The target is a transmembrane protein from Sphingomonas.

Target sequence: MSNVQIQYPAAIVEPGTTFFQQAKLWLIDAAGLEKDALHIYFALILLFGSVWLFRWPLRSWKPFALILAFALIGEAWDIRDGLLTRVPLAVSVPLSLHDLWNTMFWPLAILLLARFTRVFDGQPAAVGPLDE

Starting minibinder: EREREREREREERKRDRERMIPFLLFLKGAREGIMEMMNFVELLIEAGGGPYQHYLQQAYPFLKFAYFQFQILISIVESDIAASIAAD

All structures and effects on binding described here are computed predictions, not measurements.

Would I regret ordering the starting binder with E9Q, R19K and D80W? Probably, as predicted binding is far worse. In the binder's first helix, Glu9 has no steady contact and Arg19 rests on the target's Phe116. In its second helix, Asp80 hydrogen-bonds to the backbone of the target's Arg118 and lies against Val119. A bulky tryptophan may not suit that polar spot, but the variant has no reliable pose and no mutation can be singled out. The starting design remains the template, the best so far, on which each variant is built.

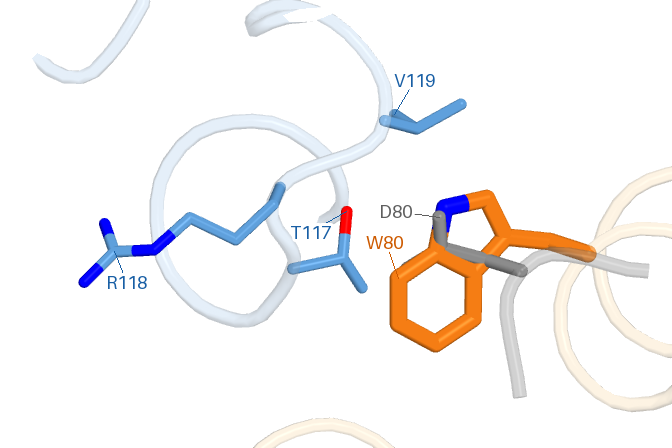
D80W beside the target's Thr117, Arg118 and Val119, with the old side chain gray, the new one orange and target residues blue. Only one of the repeated predictions is pictured each time, with dashes for its possible hydrogen bonds; the text goes by what most predictions agree on, which may be fewer bonds.

How is binding affected by R13Y, F23M, F65T and D80T? Negatively, by prediction. The binder's Arg13 and Phe65 only graze the target, whereas its Phe23 covers the target's Leu112 and Phe116. Losing that ring or the Asp80 carboxylate could matter, but the variant cannot be placed with confidence.

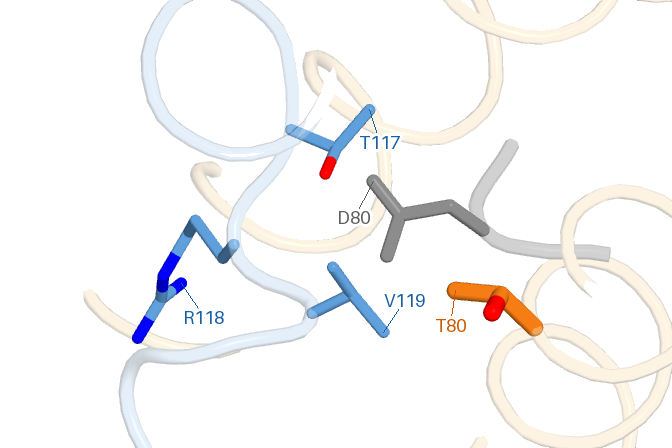
D80T with the target's Thr117, Arg118 and Val119.

How does I72E fare against the template? It is predicted to bind far worse. The binder's Ile72, in the second helix, leans on the target's Trp106, and with glutamate there no convincing pose emerges. The likely reason is the cost of pressing a charge against a largely nonpolar ring.

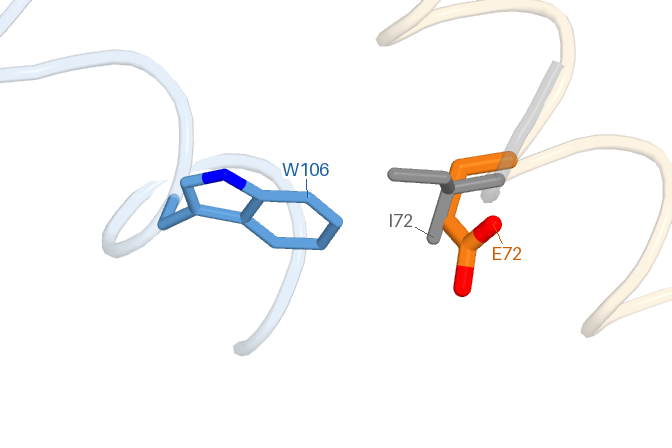
I72E laid onto the template's pose, near the target's Trp106.

Is the variant with L73A, I76T and A83V a worse binder than the template? Yes, much worse in the model, with no dependable pose. The binder's Leu73 touches the target's Ala109 and Leu113, and its Ile76 also meets Leu113, while Ala83 has no lasting contact. Shrinking two neighboring hydrophobic side chains plausibly leaves this greasy stretch of target helix uncovered.

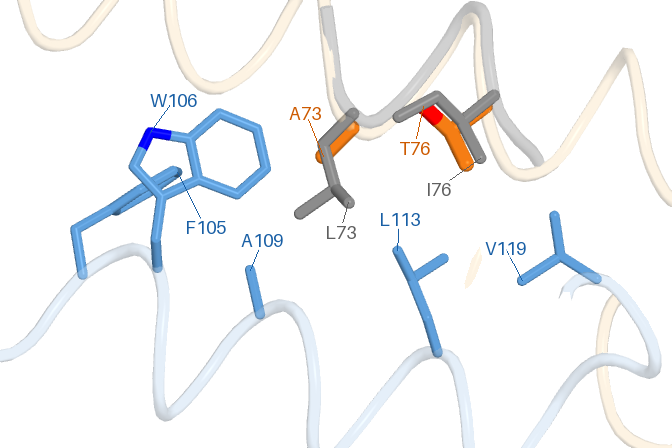
L73A and I76T laid onto the template's pose, with the target's Phe105, Trp106, Ala109, Leu113 and Val119.

Is I72V expected to raise or lower affinity? Neither, so the template stays. Valine keeps the contact with the target's Trp106, and the binder's Phe23 picks up the target's Thr117. Set beside the glutamate result, this suggests that nonpolar character matters more at position 72 than exact size.

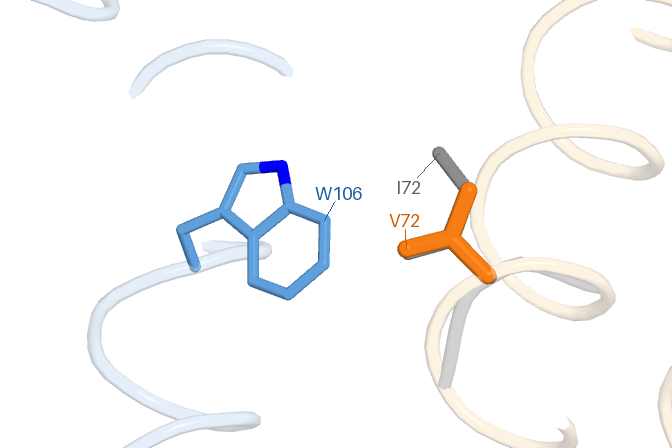
I72V at the target's Trp106, with the old binder laid onto the new pose.

How would binding shift if the binder took on D16E, F23L, Q69N and V77E? It is predicted to weaken sharply, leaving no trustworthy pose. In the template, Asp16 forms a salt bridge with the target's Arg118, and Gln69 hydrogen-bonds to the target's Trp101. Asparagine may be too short for that bond, and V77E puts a charge where valine brushes the target's Leu113 and Thr117. These effects cannot be separated from those at positions 16 and 23.

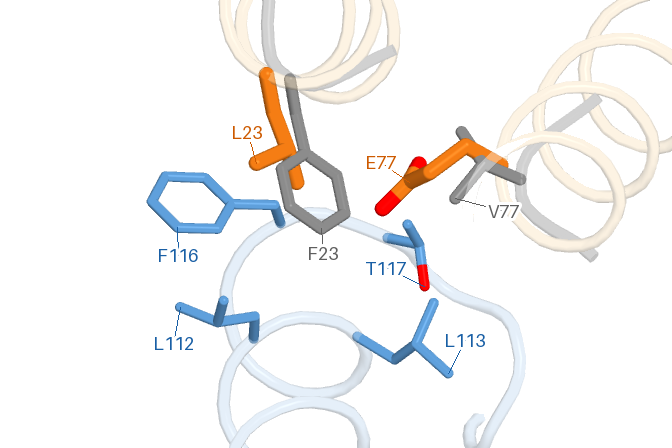
F23L and V77E laid onto the template's pose, with the target's Leu112, Leu113, Phe116 and Thr117.

Would I regret ordering Q69F? Probably, since computed binding falls steeply and the pose becomes uncertain. The binder's Gln69 lies against the target's Trp101 and Phe105, which might seem to invite another ring. But phenylalanine cannot keep the hydrogen bond to Trp101 and may also crowd the site.

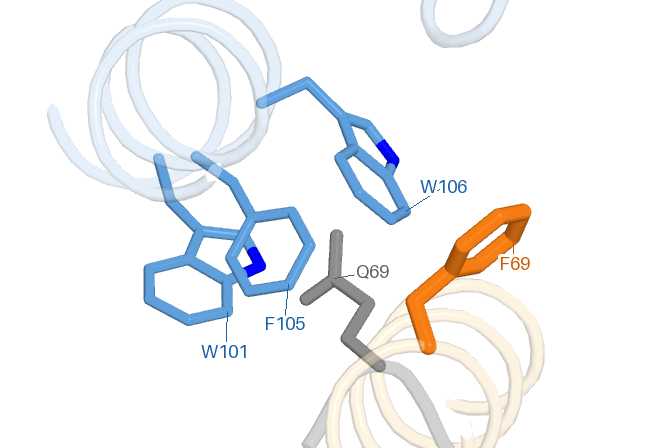
Q69F among the target's Trp101, Phe105 and Trp106.

What does A66Q do to binding? It improves it in the prediction, and this variant becomes the template. In the binder's second helix, both the old alanine and the new glutamine touch the target's Trp101. The longer side chain may cover more of that broad ring, and the binder's nearby Phe62 now reaches the target's Asn102 as well.

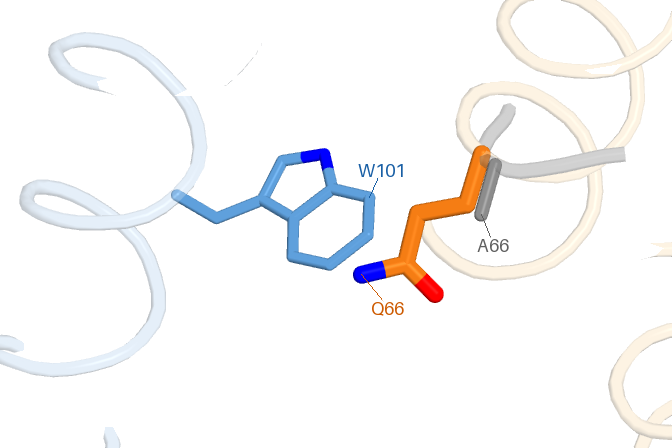
A66Q next to the target's Trp101.

How does the variant with E12S, D16N, F62Y and F65A compare? Its modelled binding is far poorer, and it has no credible pose. The binder's Glu12 and Phe65 are marginal contacts, but D16N removes the charge that pairs with the target's Arg118. F62Y adds a hydroxyl to a ring nestled against the target's His98, Trp101 and Asn102. Either of these last two could be costly.

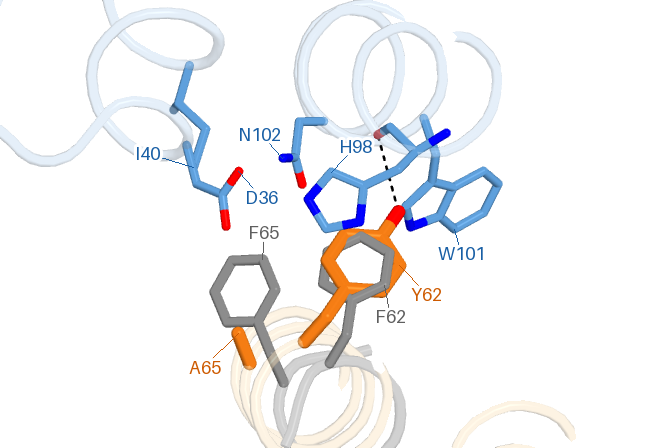
F62Y and F65A with the target's Asp36, Ile40, His98, Trp101 and Asn102.

Does the variant with M20Q, M38A and Q69E bind worse than the template? No, it is predicted to bind better, and all three mutations carry forward. In the first helix, Gln20 keeps methionine's contact with the target's Thr117 and adds a hydrogen bond to the backbone of the target's Phe116. Glu69, like glutamine, bonds to the target's Trp101 and touches Phe105. The binder's position 38 makes no steady contact either way, while its Asp80 gains Thr117. The new hydrogen bond is an attractive explanation, though it is not tested alone.

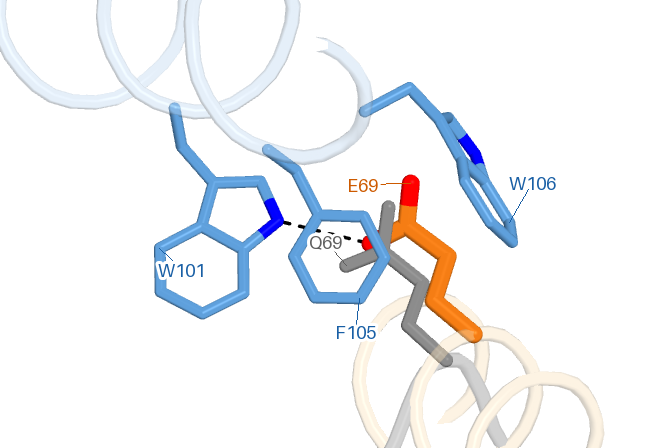
Q69E with the target's Trp101, Phe105 and Trp106.

Are D16E, F23L, I34V and S79A together expected to enhance or reduce affinity? To enhance it, which makes this the new template. The binder's Glu16 preserves the salt bridge to the target's Arg118, and its Leu23 keeps the target's Phe116 but lets go of Leu112. Binder positions 34 and 79 have no stable contact before or after, so the contacts do not explain the gain. D16E and F23L also appeared with Q69N and V77E, and that latter pair now looks the likelier cause of the earlier loss.

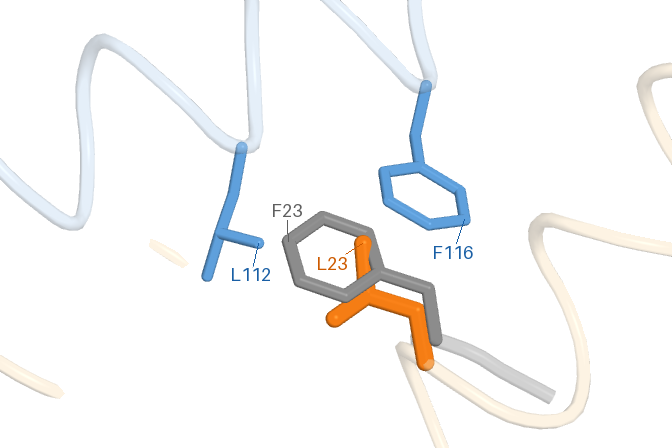
F23L with the target's Leu112 and Phe116.

How would binding shift with Y55F, Q66Y, F70K and D80I? It would likely weaken greatly, and the model finds no firm pose. The binder's Tyr55 only skims the target's Val91, and Q66Y adds bulk beside the target's Trp101. F70K puts a charge where a ring sat against the target's Trp101 and Phe105, while D80I gives up the side chain that bonds to the Arg118 backbone. The blame could be shared.

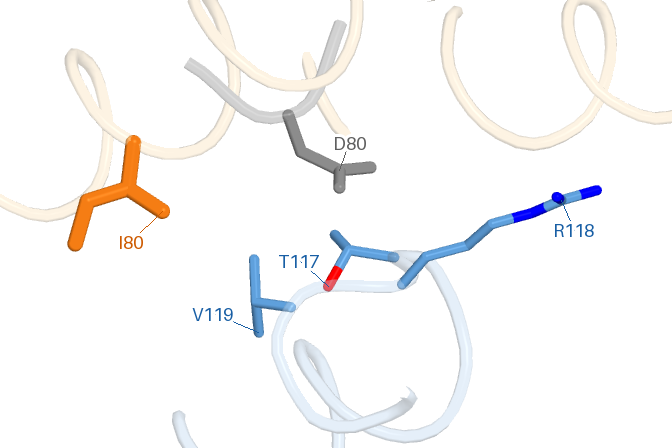
D80I laid onto the template's pose, with the target's Thr117, Arg118 and Val119.

Is E12V something I would regret ordering? Not really, as predicted binding is about the same, and the template is kept. In the first helix, both glutamate and valine make only glancing contact with the target's Arg118, so this charge seems dispensable.

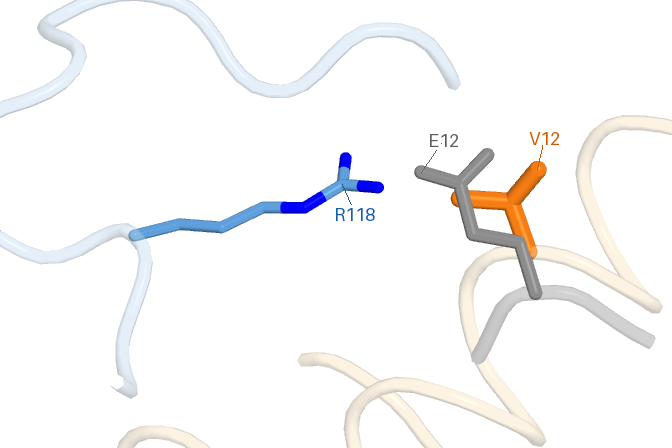
E12V near the target's Arg118.

How is binding affected by R19Y, F70M and I72V? The prediction is that it suffers. The binder's Tyr19 loses arginine's contact with the target's Phe116, and its Met70 keeps the target's Phe105 but loses Trp101. The pose shifts, bringing the binder's Leu73 onto Phe105. Val72 still meets the target's Trp106 and was neutral alone, which points toward the other two mutations.

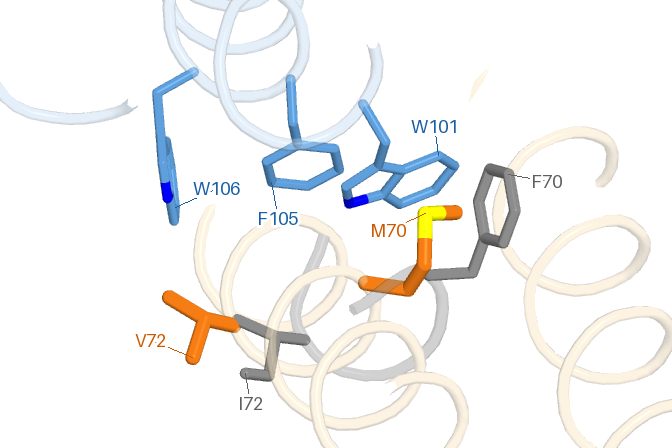
F70M and I72V with the target's Trp101, Phe105 and Trp106.

How does the variant with E16D, Q66A and E69Q fare? Far worse, by prediction. These returns to the starting residues keep the salt bridge to the target's Arg118, the hydrogen bond to its Trp101 and the packing on Trp101 and Phe105. The only contact lost is between the binder's Phe62 and the target's Asn102, which hardly explains so large a drop. Undoing A66Q probably contributes, since that mutation helped alone.

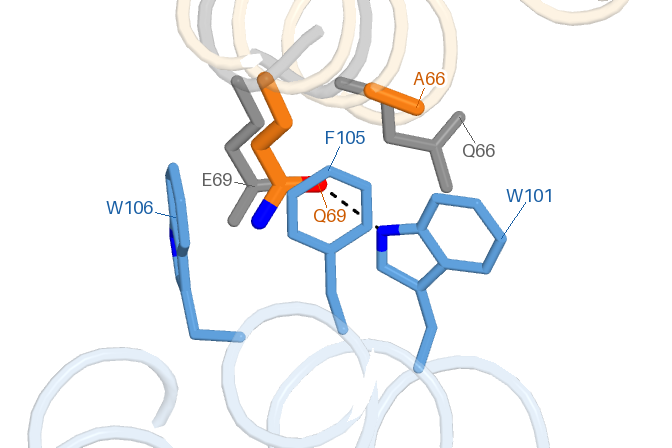
E69Q and Q66A with the target's Trp101, Phe105 and Trp106.

Is the variant with R19W, L23K, F62Y and F70Y worse than the template? Yes, its computed binding is much weaker and its pose unresolved. Both binder positions 19 and 23 lie on the target's Phe116, and they now bring a bulky ring and a charge. Positions 62 and 70 each gain a hydroxyl by the target's Trp101. Any of these could disturb the packing.

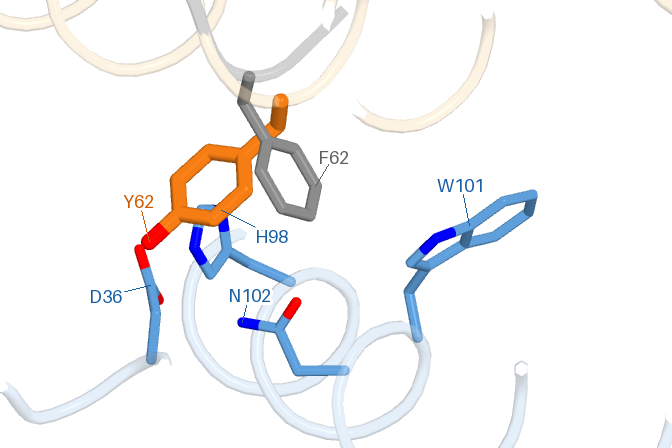
F62Y laid onto the template's pose, with the target's Asp36, His98, Trp101 and Asn102.

Is E12Q expected to strengthen or weaken affinity? Neither, and it is not adopted. Glutamine just brushes the target's Arg118, as glutamate and valine do, supporting the view that binder position 12 is peripheral.

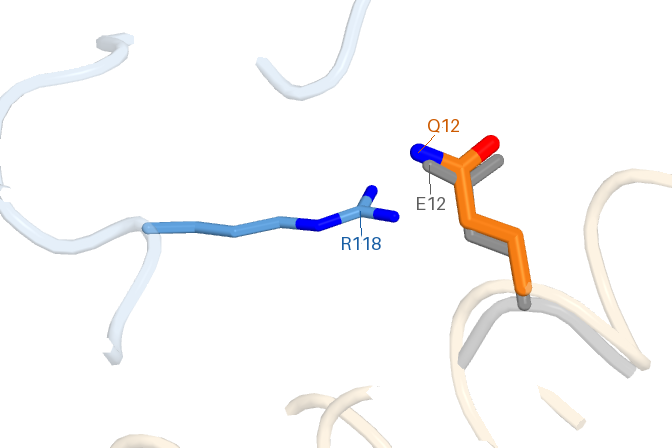
E12Q near the target's Arg118.

How would binding shift if the binder took on L73I? It would probably hold steady, so the template stands. Isoleucine covers the target's Ala109 and Leu113 as leucine does, suggesting that either shape fits. The binder's Arg19 gains a hydrogen bond to the backbone of the target's Arg115, without a clear predicted benefit.

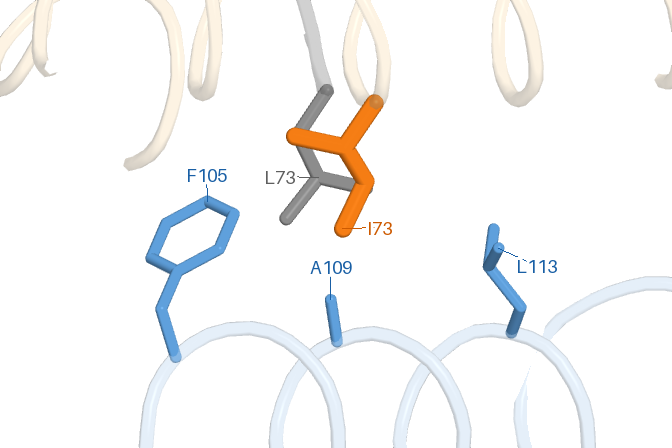
L73I with the target's Phe105, Ala109 and Leu113.

Would I regret ordering Q66M? Not really, since modelled binding is comparable, though it does not replace the template. Methionine lies on the target's Trp101 as glutamine does, and the binder's Arg19 again bonds to the target's Arg115 backbone. A long, flexible side chain seems to count for more here than the amide.

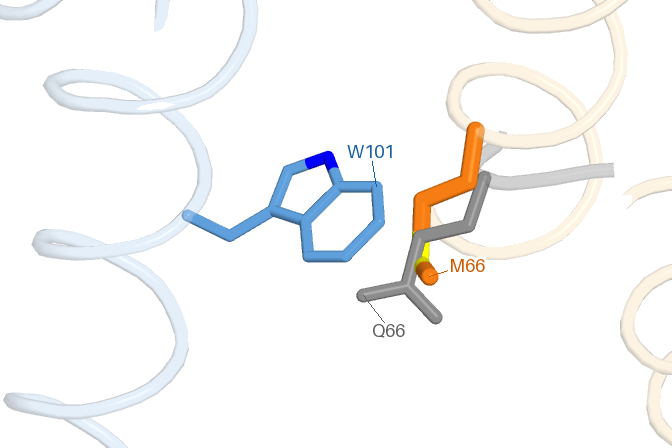
Q66M against the target's Trp101.

The best design overall carries D16E, M20Q, F23L, I34V, M38A, A66Q, Q69E and S79A. It is predicted to bind far better than the start, with a confidently modelled interface.

Final sequence: EREREREREREERKRERERQIPLLLFLKGAREGVMEMANFVELLIEAGGGPYQHYLQQAYPFLKFQYFEFQILISIVEADIAASIAAD

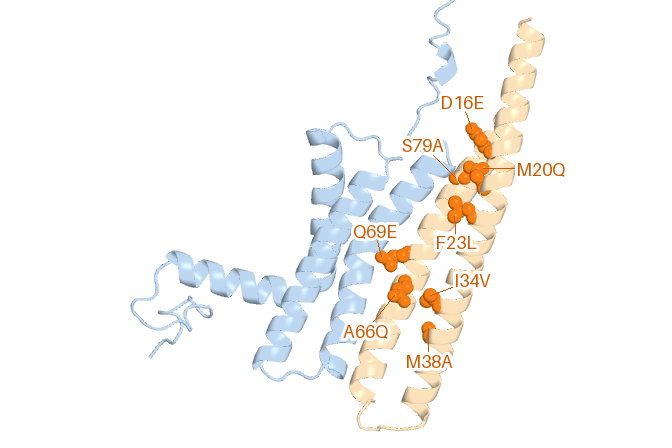
The final complex, with the target pale blue, the binder pale orange and side chains that differ from the start as orange spheres.

The predictions favor a binder whose second helix covers the target's aromatic and aliphatic face. Around the target's Trp101 and Phe105, that means phenylalanines at binder positions 62 and 70, a long flexible side chain at 66 and a hydrogen-bond acceptor such as glutamate at 69. The binder's Phe65 adds contact with the target's Ile40. Further along, branched hydrophobic residues at 72, 73 and 76 suit the target's Trp106, Ala109 and Leu113.

At the target's Phe116 and the loop after it, the favored design mixes packing with polar bonds. The binder's Arg19 and Leu23 lie on Phe116, Gln20 and Asp80 bond to the target's backbone, and an acid at 16 pairs with Arg118. Position 12 is forgiving. The clearest things to avoid are an acid at 72 and phenylalanine at 69. Shrinking 73 and 76, replacing Asp80 and altering the rings at 62 or 70 also look risky, though each is seen only alongside other mutations.